Scientist: The target is bis(5'-nucleosyl)-tetraphosphatase [asymmetrical] from Cyanobacteriota, and the binder is an 88-residue minibinder.

Target sequence: MKDEAFGIVPVFATETDSLFLLIQHQAGHWAFPKGHANQGESALETAKREFEEETGIRDCEVIEEPIFVERYSFVKEGKPSSVEHYSCAKEGESIEKTVTYFLAFVNSMEVQLQVEEVQNSVWSSFEDAVKLITFDGNRQVLREVKAFLDARKEC

Starting design: MTERERELRILARVQALMARDPQAQAIRARIAELDRRIARLRRQARRGEGDLAAILARIRNHGNEVFYLAEMLDDMMRRLFRRLKRQE

This is the structural model for those sequences.
């Protein structure tokens, strides 16, 4: 079974470095903002809408290329449980999750958190963001974005 | 009462309802079980017991399921919040 979501890696560029916005989701984990498409929405439209809904930020420059893709899968192990009644996967079936991220440069570090979506946020250096991010997939996206930003400065 | 104060009150109610929701409880229980499996596998790896590559693959598989389930809980909370706010 496949599941797709779309998100933004928000960056505030300073003269010497780049700061990354991380949000703490209501479930407690730290990650980049993302969500699922509404009917008829493009990937970019979804990413921008979810970004605004979670952080209140509209004033940003979204970079359409390159994109950064988080992909992971797992095989559900164990007997069916009450969780499996609410899940899309049976025991032994794989779930494949893909999240497409767009890089966005923001003009201000001001965030108006939507309490319905997120409980906290922080602007963080690359080094601190690597430590704060809860799950490896988002951490890998951060590393790829950092590499892109470093290569861009050399040009 | 300010809009911010209203939203915080609704969020607190969402958190209370989620604590008692059978689906959320089942998801949290599954996450806890997977975390225990990961911890056990990490101990096996540190002791050099078994096939390291197979152990790391299982840790990754369980970690990916934990991530997916955490996001499912977040979606459930978000949907519940929106529903309660509409009831105003």
């Amino acid at each position: 079974m496949k599941d797709e979501a779309f998100g933004i890696v928000p960056v505030f560029a300073t003269e010497t470095d780049s700061l990354f916005l991380l949000i703490q989701h209501q479930a407690g984990h730290w990650a980049f903002p993302k969500g699922h498409a509404n009917q008829g929405e493009s990937a970019l439209e979804t990413a921008k809408r979810e970004f605004e809904e979670e952080t209140g930020i509209r004033d940003c420059e979204v970079i359409e290329e390159p994109i950064f893709v988080e992909r992971y899968s797992f095989v559900k192990e164990g007997k069916p449980s009450s969780v499996e009644h609410y899940s899309c996967a049976k025991e032994g079936e794989s779930i494949e999750k893909t999240v497409t991220y767009f890089l966005a440069f923001v003009n201000s570090m001001e965030v108006q958190l939507q309490v319905e979506e997120v409980q906290n946020s922080v602007w963080s250096s690359f080094e601190d963001a690597v430590k704060l991010i809860t799950f490896d997939g988002n951490r890998q996206v951060l590393r790829e974005v950092k590499a892109f930003l470093d290569a861009r400065k050399e040009c | 009462m300010t809009e911010r104060e209203r939203e915080l009150r609704i969020l607190a109610r969402v958190q209370a309802l989620m604590a008692r929701d059978p689906q959320a409880q089942a998801i949290r229980a599954r996450i806890a079980e997977l975390d225990r499996r990961i911890a056990r596998l990490r101990r096996q790896a540190r002791r050099g017991e078994g096939d390291l590559a197979a152990i790391l693959a299982r840790i990754r598989n369980h970690g990916n399921e934990v991530f997916y389930l955490a996001e499912m809980l977040d979606d459930m909370m978000r949907r519940l919040f929106r529903r309660l706010k509409r009831q105003e």

How does the binder sit?

Colleague: The structures and binding effects, however believable, are all computed rather than measured. Helix 3 supplies most of the interface. Its Phe67 and Tyr68 lie against the target's Tyr72 and Phe74 respectively, its Glu71 forms a salt bridge with target Lys34, and its Asp74 hydrogen-bonds to target His25. Helix 1 rests on the target's Gln26 and Val115, while helix 2 reaches the target's Glu77, Val83 and Tyr86.

Scientist: What does the first step, Y68F, do to the binder?

Colleague: It gives a predicted gain and becomes the best design so far. Removing the hydroxyl on helix 3 costs a hydrogen bond to target Asp3, but the ring stays against the target's Phe74 and Ile95 and now meets its Met1 and Cys88. These largely nonpolar neighbours probably suit phenylalanine better.

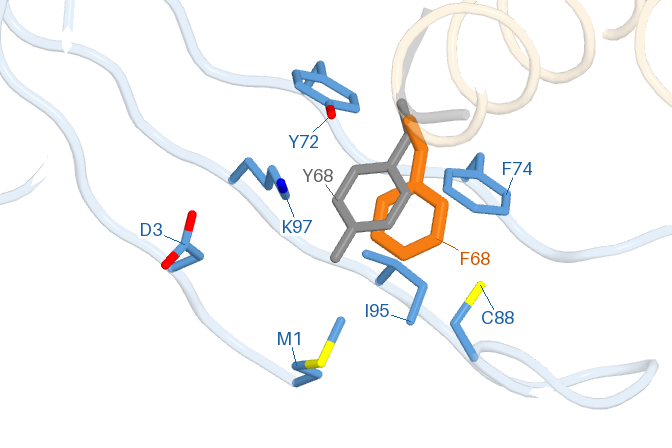
Y68F, with the old side chain gray, the new one orange and target residues, including Asp3, Phe74 and Ile95, blue. In every panel, a dashed line is a polar contact in that particular model; only those that persist from model to model count as bonds in the text.

Scientist: With Phe68 carried forward, what about R37W in helix 2?

Colleague: Predicted binding is about the same, so arginine stays. Its hydrogen bond to the backbone of target Glu77 gives way to tryptophan resting against that residue, apparently an even trade.

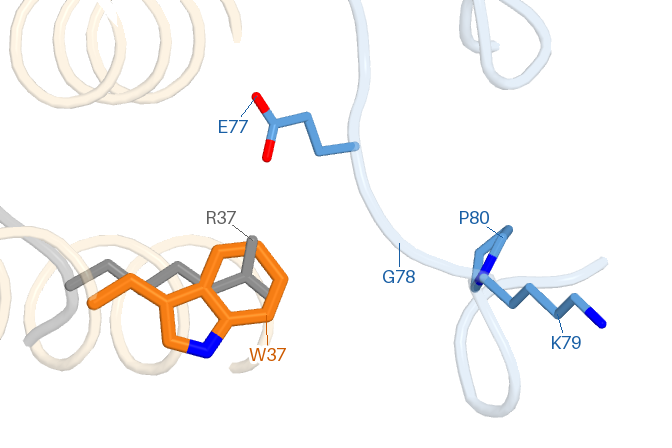
R37W beside target residues Glu77 to Pro80.

Scientist: And M72Y in helix 3?

Colleague: That is predicted to bind worse and is dropped. Methionine has no persistent partner here, whereas tyrosine reaches target Cys88. Meanwhile, binder Glu7 loses touch with target Val115, so accommodating the ring may have a cost elsewhere.

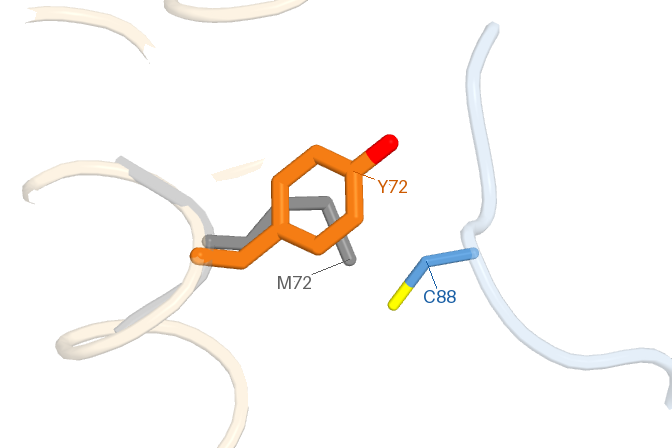
M72Y with target Cys88.

Scientist: How does R4M+E65L+V66Y fare?

Colleague: It comes out far behind in the prediction and is discarded. Beforehand, Arg4 on binder helix 1 grazes target Leu113, while Glu65 and Val66 on helix 3 lie against the target's Phe74 and Phe135. Afterwards, the binder cannot be placed reliably. A bulky tyrosine might crowd the interface, but no single replacement can be blamed.

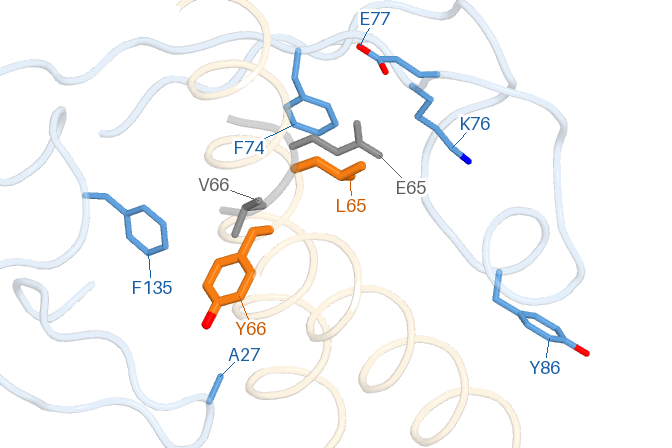
E65L+V66Y among target residues including Phe74 and Phe135.

Scientist: What happens with L11M in helix 1?

Colleague: This is expected to be a much stronger binder, and it becomes the best design so far. Leucine contacts target Gln26, while methionine spans both Gln26 and target Val115. The binder's Leu8 also meets Val115, its Gln15 hydrogen-bonds to Gln26, and its Met77 reaches target Ala27, although its Arg78 and Phe81 lose some packing. The longer, flexible side chain seems to seat helix 1 across both target loops.

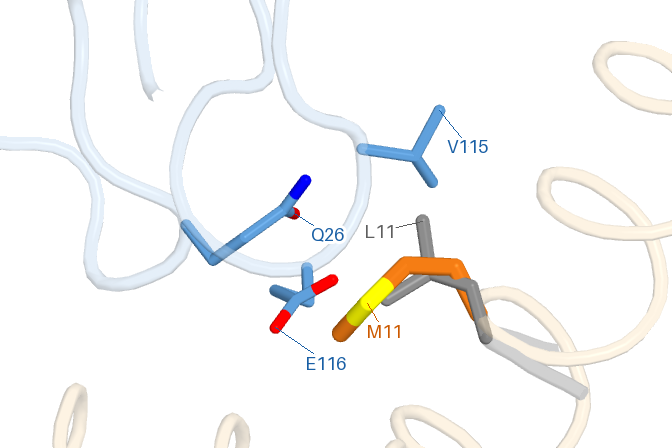
L11M with the target's Gln26, Val115 and Glu116.

Scientist: Keeping Met11, what does Q23Y do?

Colleague: The prediction hardly moves, and glutamine stays. Both side chains lean from helix 2 onto target Tyr86. Tyrosine adds a hydrogen bond to that residue's backbone, with no evident benefit.

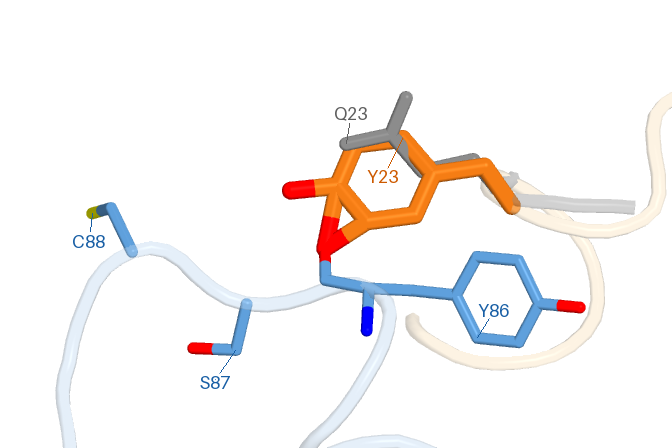
Q23Y with the target's Tyr86, Ser87 and Cys88.

Scientist: And A26M, a turn along that helix?

Colleague: It comes out level in the prediction and is not kept. Alanine touches the target's Val83 and Tyr86, and methionine its Ser82 and Tyr86, so the added bulk seems only to relocate the contact.

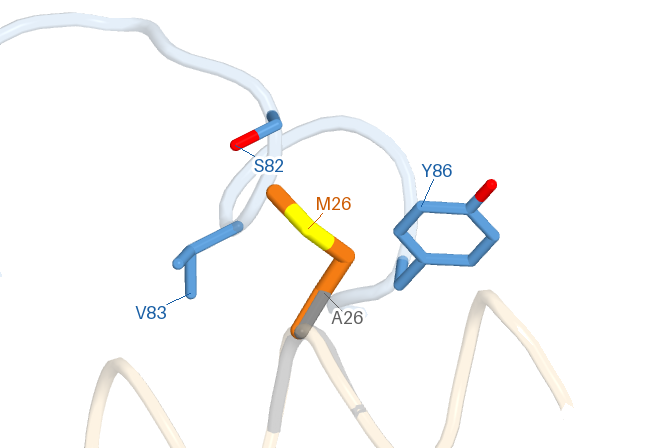
A26M with the target's Ser82, Val83 and Tyr86.

Scientist: What about introducing a charge with Q23E?

Colleague: Expected binding is much the same, so Gln23 remains. Glutamate leaves target Tyr86 and only brushes target His85. Binder Ala26 also leaves Tyr86, but the binder's Leu69 and Met72 take it up, perhaps compensating.

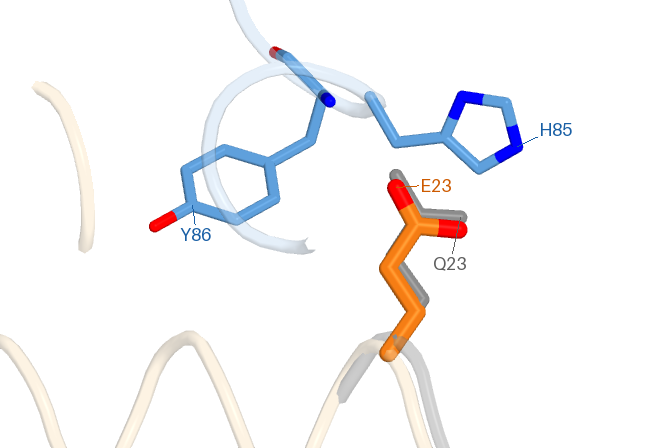
Q23E with the target's His85 and Tyr86.

Scientist: And removing a charge from helix 3 with R58N?

Colleague: There is no clear predicted gain or loss, and arginine stays. Asparagine gives up the salt bridge to target Glu77, and binder Arg30 loses its bond to that residue's backbone, while binder Met72 meets target Tyr86. Holding Glu77 appears to matter little.

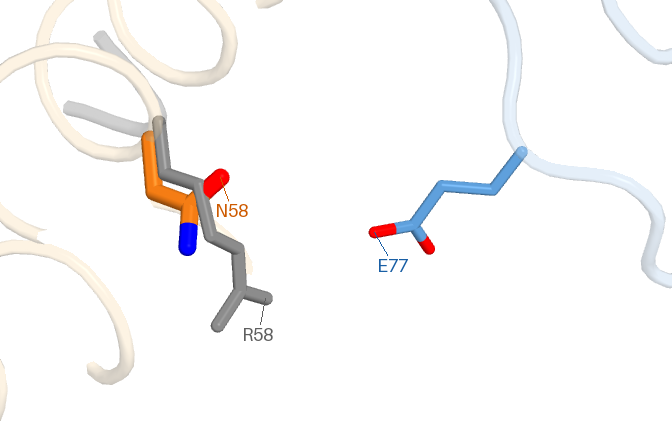
R58N with target Glu77.

Scientist: How does the step Q15K+E65D+V66A turn out?

Colleague: It comes out ahead in the prediction, and all three replacements enter the best design so far. On binder helix 1, Lys15 preserves the hydrogen bond to target Gln26. On helix 3, the shorter Asp65 still meets target Phe74, while Ala66 mostly withdraws from target Phe135.

Elsewhere, the binder's Arg4 and Met11 gain contact with the target's Val115 and Glu116 respectively, and binder Arg28 bonds to the backbone of target Ala27, as links to target Glu77 fall away. Smaller side chains may let the binder settle differently, but the credit belongs to the combination.

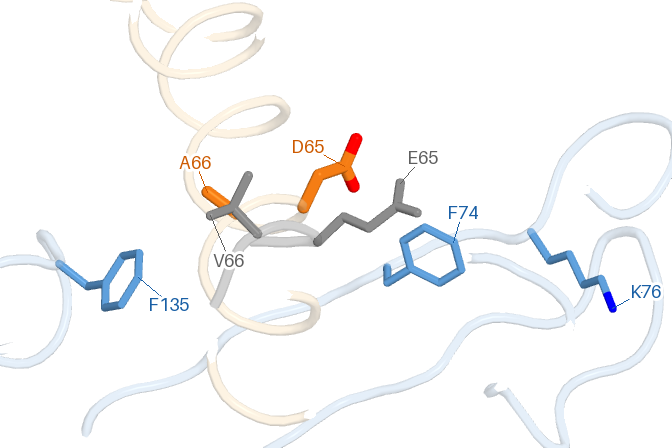
E65D+V66A with the target's Phe74, Lys76 and Phe135.

Scientist: From there, what does A66E do?

Colleague: It leaves predicted binding essentially unchanged, so alanine stays. Both residues merely skim target Phe135, which suggests that this position need not be tiny.

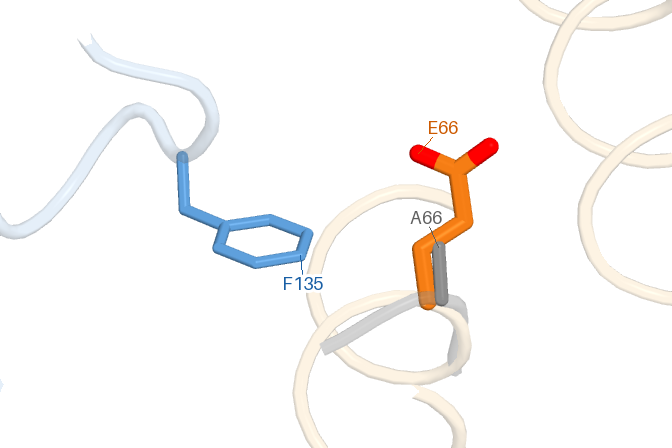
A66E with target Phe135.

Scientist: What about D74S, further along helix 3?

Colleague: The two designs are roughly tied in the prediction, and aspartate is retained. It hydrogen-bonds to the target's His25, His29 and Ala27 backbone. Serine bonds to target Glu117 instead, while binder Glu71 picks up His29, so this polar network seems able to rearrange.

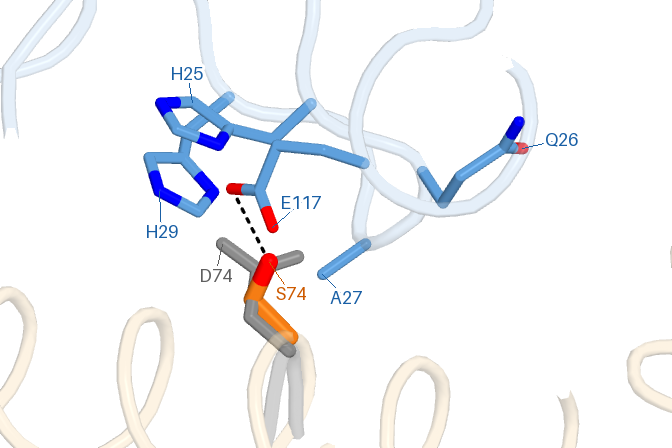
D74S with target residues including His25, His29 and Glu117.

Scientist: And R28F in helix 2?

Colleague: It is predicted to bind about as well and is not adopted. Phenylalanine cannot make arginine's hydrogen bond to the backbone of target Ala27 and scarcely reaches that residue. The bond looks dispensable by itself.

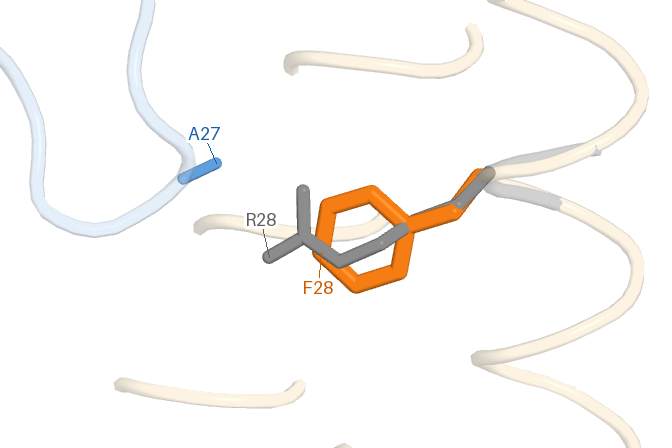
R28F with target Ala27.

Scientist: What comes of Q23R+F67Q+M72R?

Colleague: The prediction is a draw, leaving the best design so far in place. Binder positions 23 and 72 both let go of target Tyr86, with Arg72 just grazing target Cys88. Binder Gln67 keeps the ring's contacts with the target's Tyr72 and Phe135, loses its Lys97 and hydrogen-bonds to its Glu70. Binder Glu71 also bonds to target Tyr72, so polar contacts may offset the lost packing.

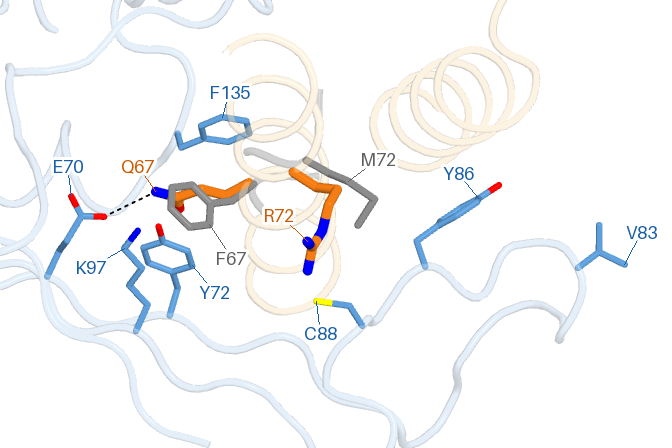
F67Q+M72R with target residues including Glu70, Tyr72, Tyr86 and Phe135.

Scientist: How about D65P+A66G+A70V, all in helix 3?

Colleague: That is a predicted loss, and it is set aside. These positions keep their target partners, Phe74, Phe135 and His29, so their own contacts don't explain it, though the binder's Arg28 and Met77 both lose target Ala27. Proline and glycine tend to destabilize helices, and valine suits them less than alanine, so any of them could contribute.

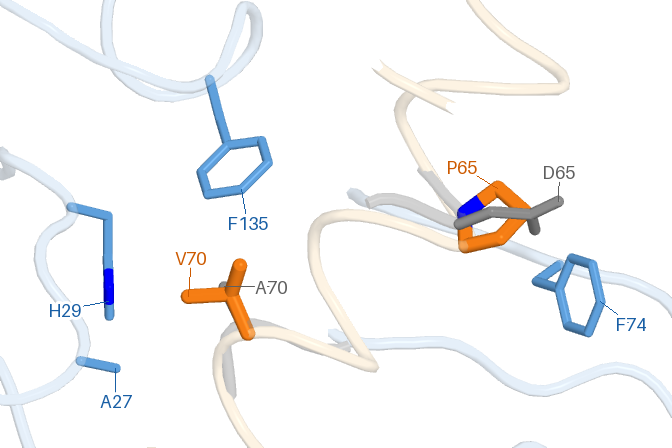
D65P+A70V with the target's Ala27, His29, Phe74 and Phe135.

Scientist: What does E71L do in the same helix?

Colleague: The variant is expected to be a far weaker binder, so glutamate stays. Its carboxylate forms salt bridges with the target's Lys34 and Lys97, whereas leucine only rests against Lys97. The binder shifts, its Asp74 loses the bond to target His25, and its Arg28 the bond to target Ala27. Those lysines probably need a negative partner.

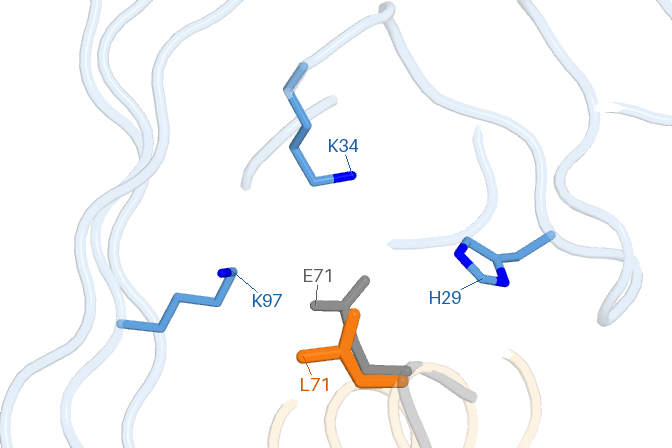
E71L with the target's His29, Lys34 and Lys97.

Scientist: And L69F, also in helix 3?

Colleague: Predicted binding holds steady, and leucine is kept. It touches target Val83, while phenylalanine finds no lasting partner. Hydrogen bonds rearrange elsewhere, with binder Glu71 replacing binder Asp74 in bonding to target His29, to no apparent net effect.

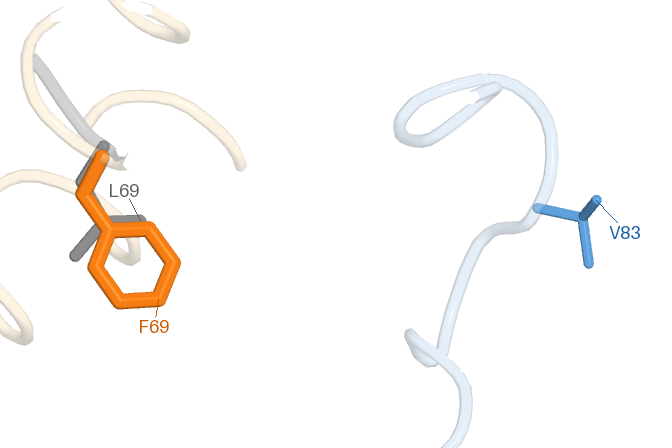
L69F with target Val83.

Scientist: Which design is best overall?

Colleague: The one carrying L11M+Q15K+E65D+V66A+Y68F. It is predicted to bind far better than the start, with a confidently modelled interface.

Final design: MTERERELRIMARVKALMARDPQAQAIRARIAELDRRIARLRRQARRGEGDLAAILARIRNHGNDAFFLAEMLDDMMRRLFRRLKRQE

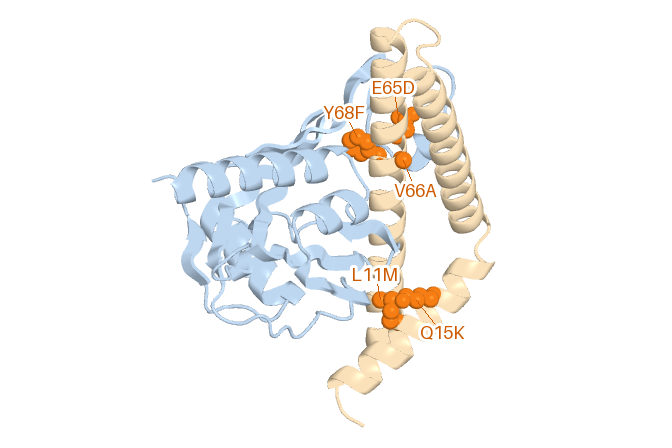
The final complex, with the target pale blue, the binder pale orange and side chains that differ from the start as orange spheres.

Scientist: So what does this target want from a binder?

Colleague: The predictions favor glutamate at binder position 71, facing the target's Lys34 and Lys97. They favor flexible, nonpolar methionine at 11, spanning the target's Gln26 and Val115, and phenylalanine over tyrosine at 68, against the target's Phe74 and Ile95. The binder's Lys15, Asp65 and Ala66 are favored as a set.

They are largely indifferent to the replacements tried on helix 2 and at binder positions 58, 69 and 74, so an extra contact is no guarantee of a predicted gain. They argue against a nonpolar leucine at 71, tyrosine at 72, the combination R4M+E65L+V66Y, and putting proline, glycine and valine together into the part of helix 3 that meets the target.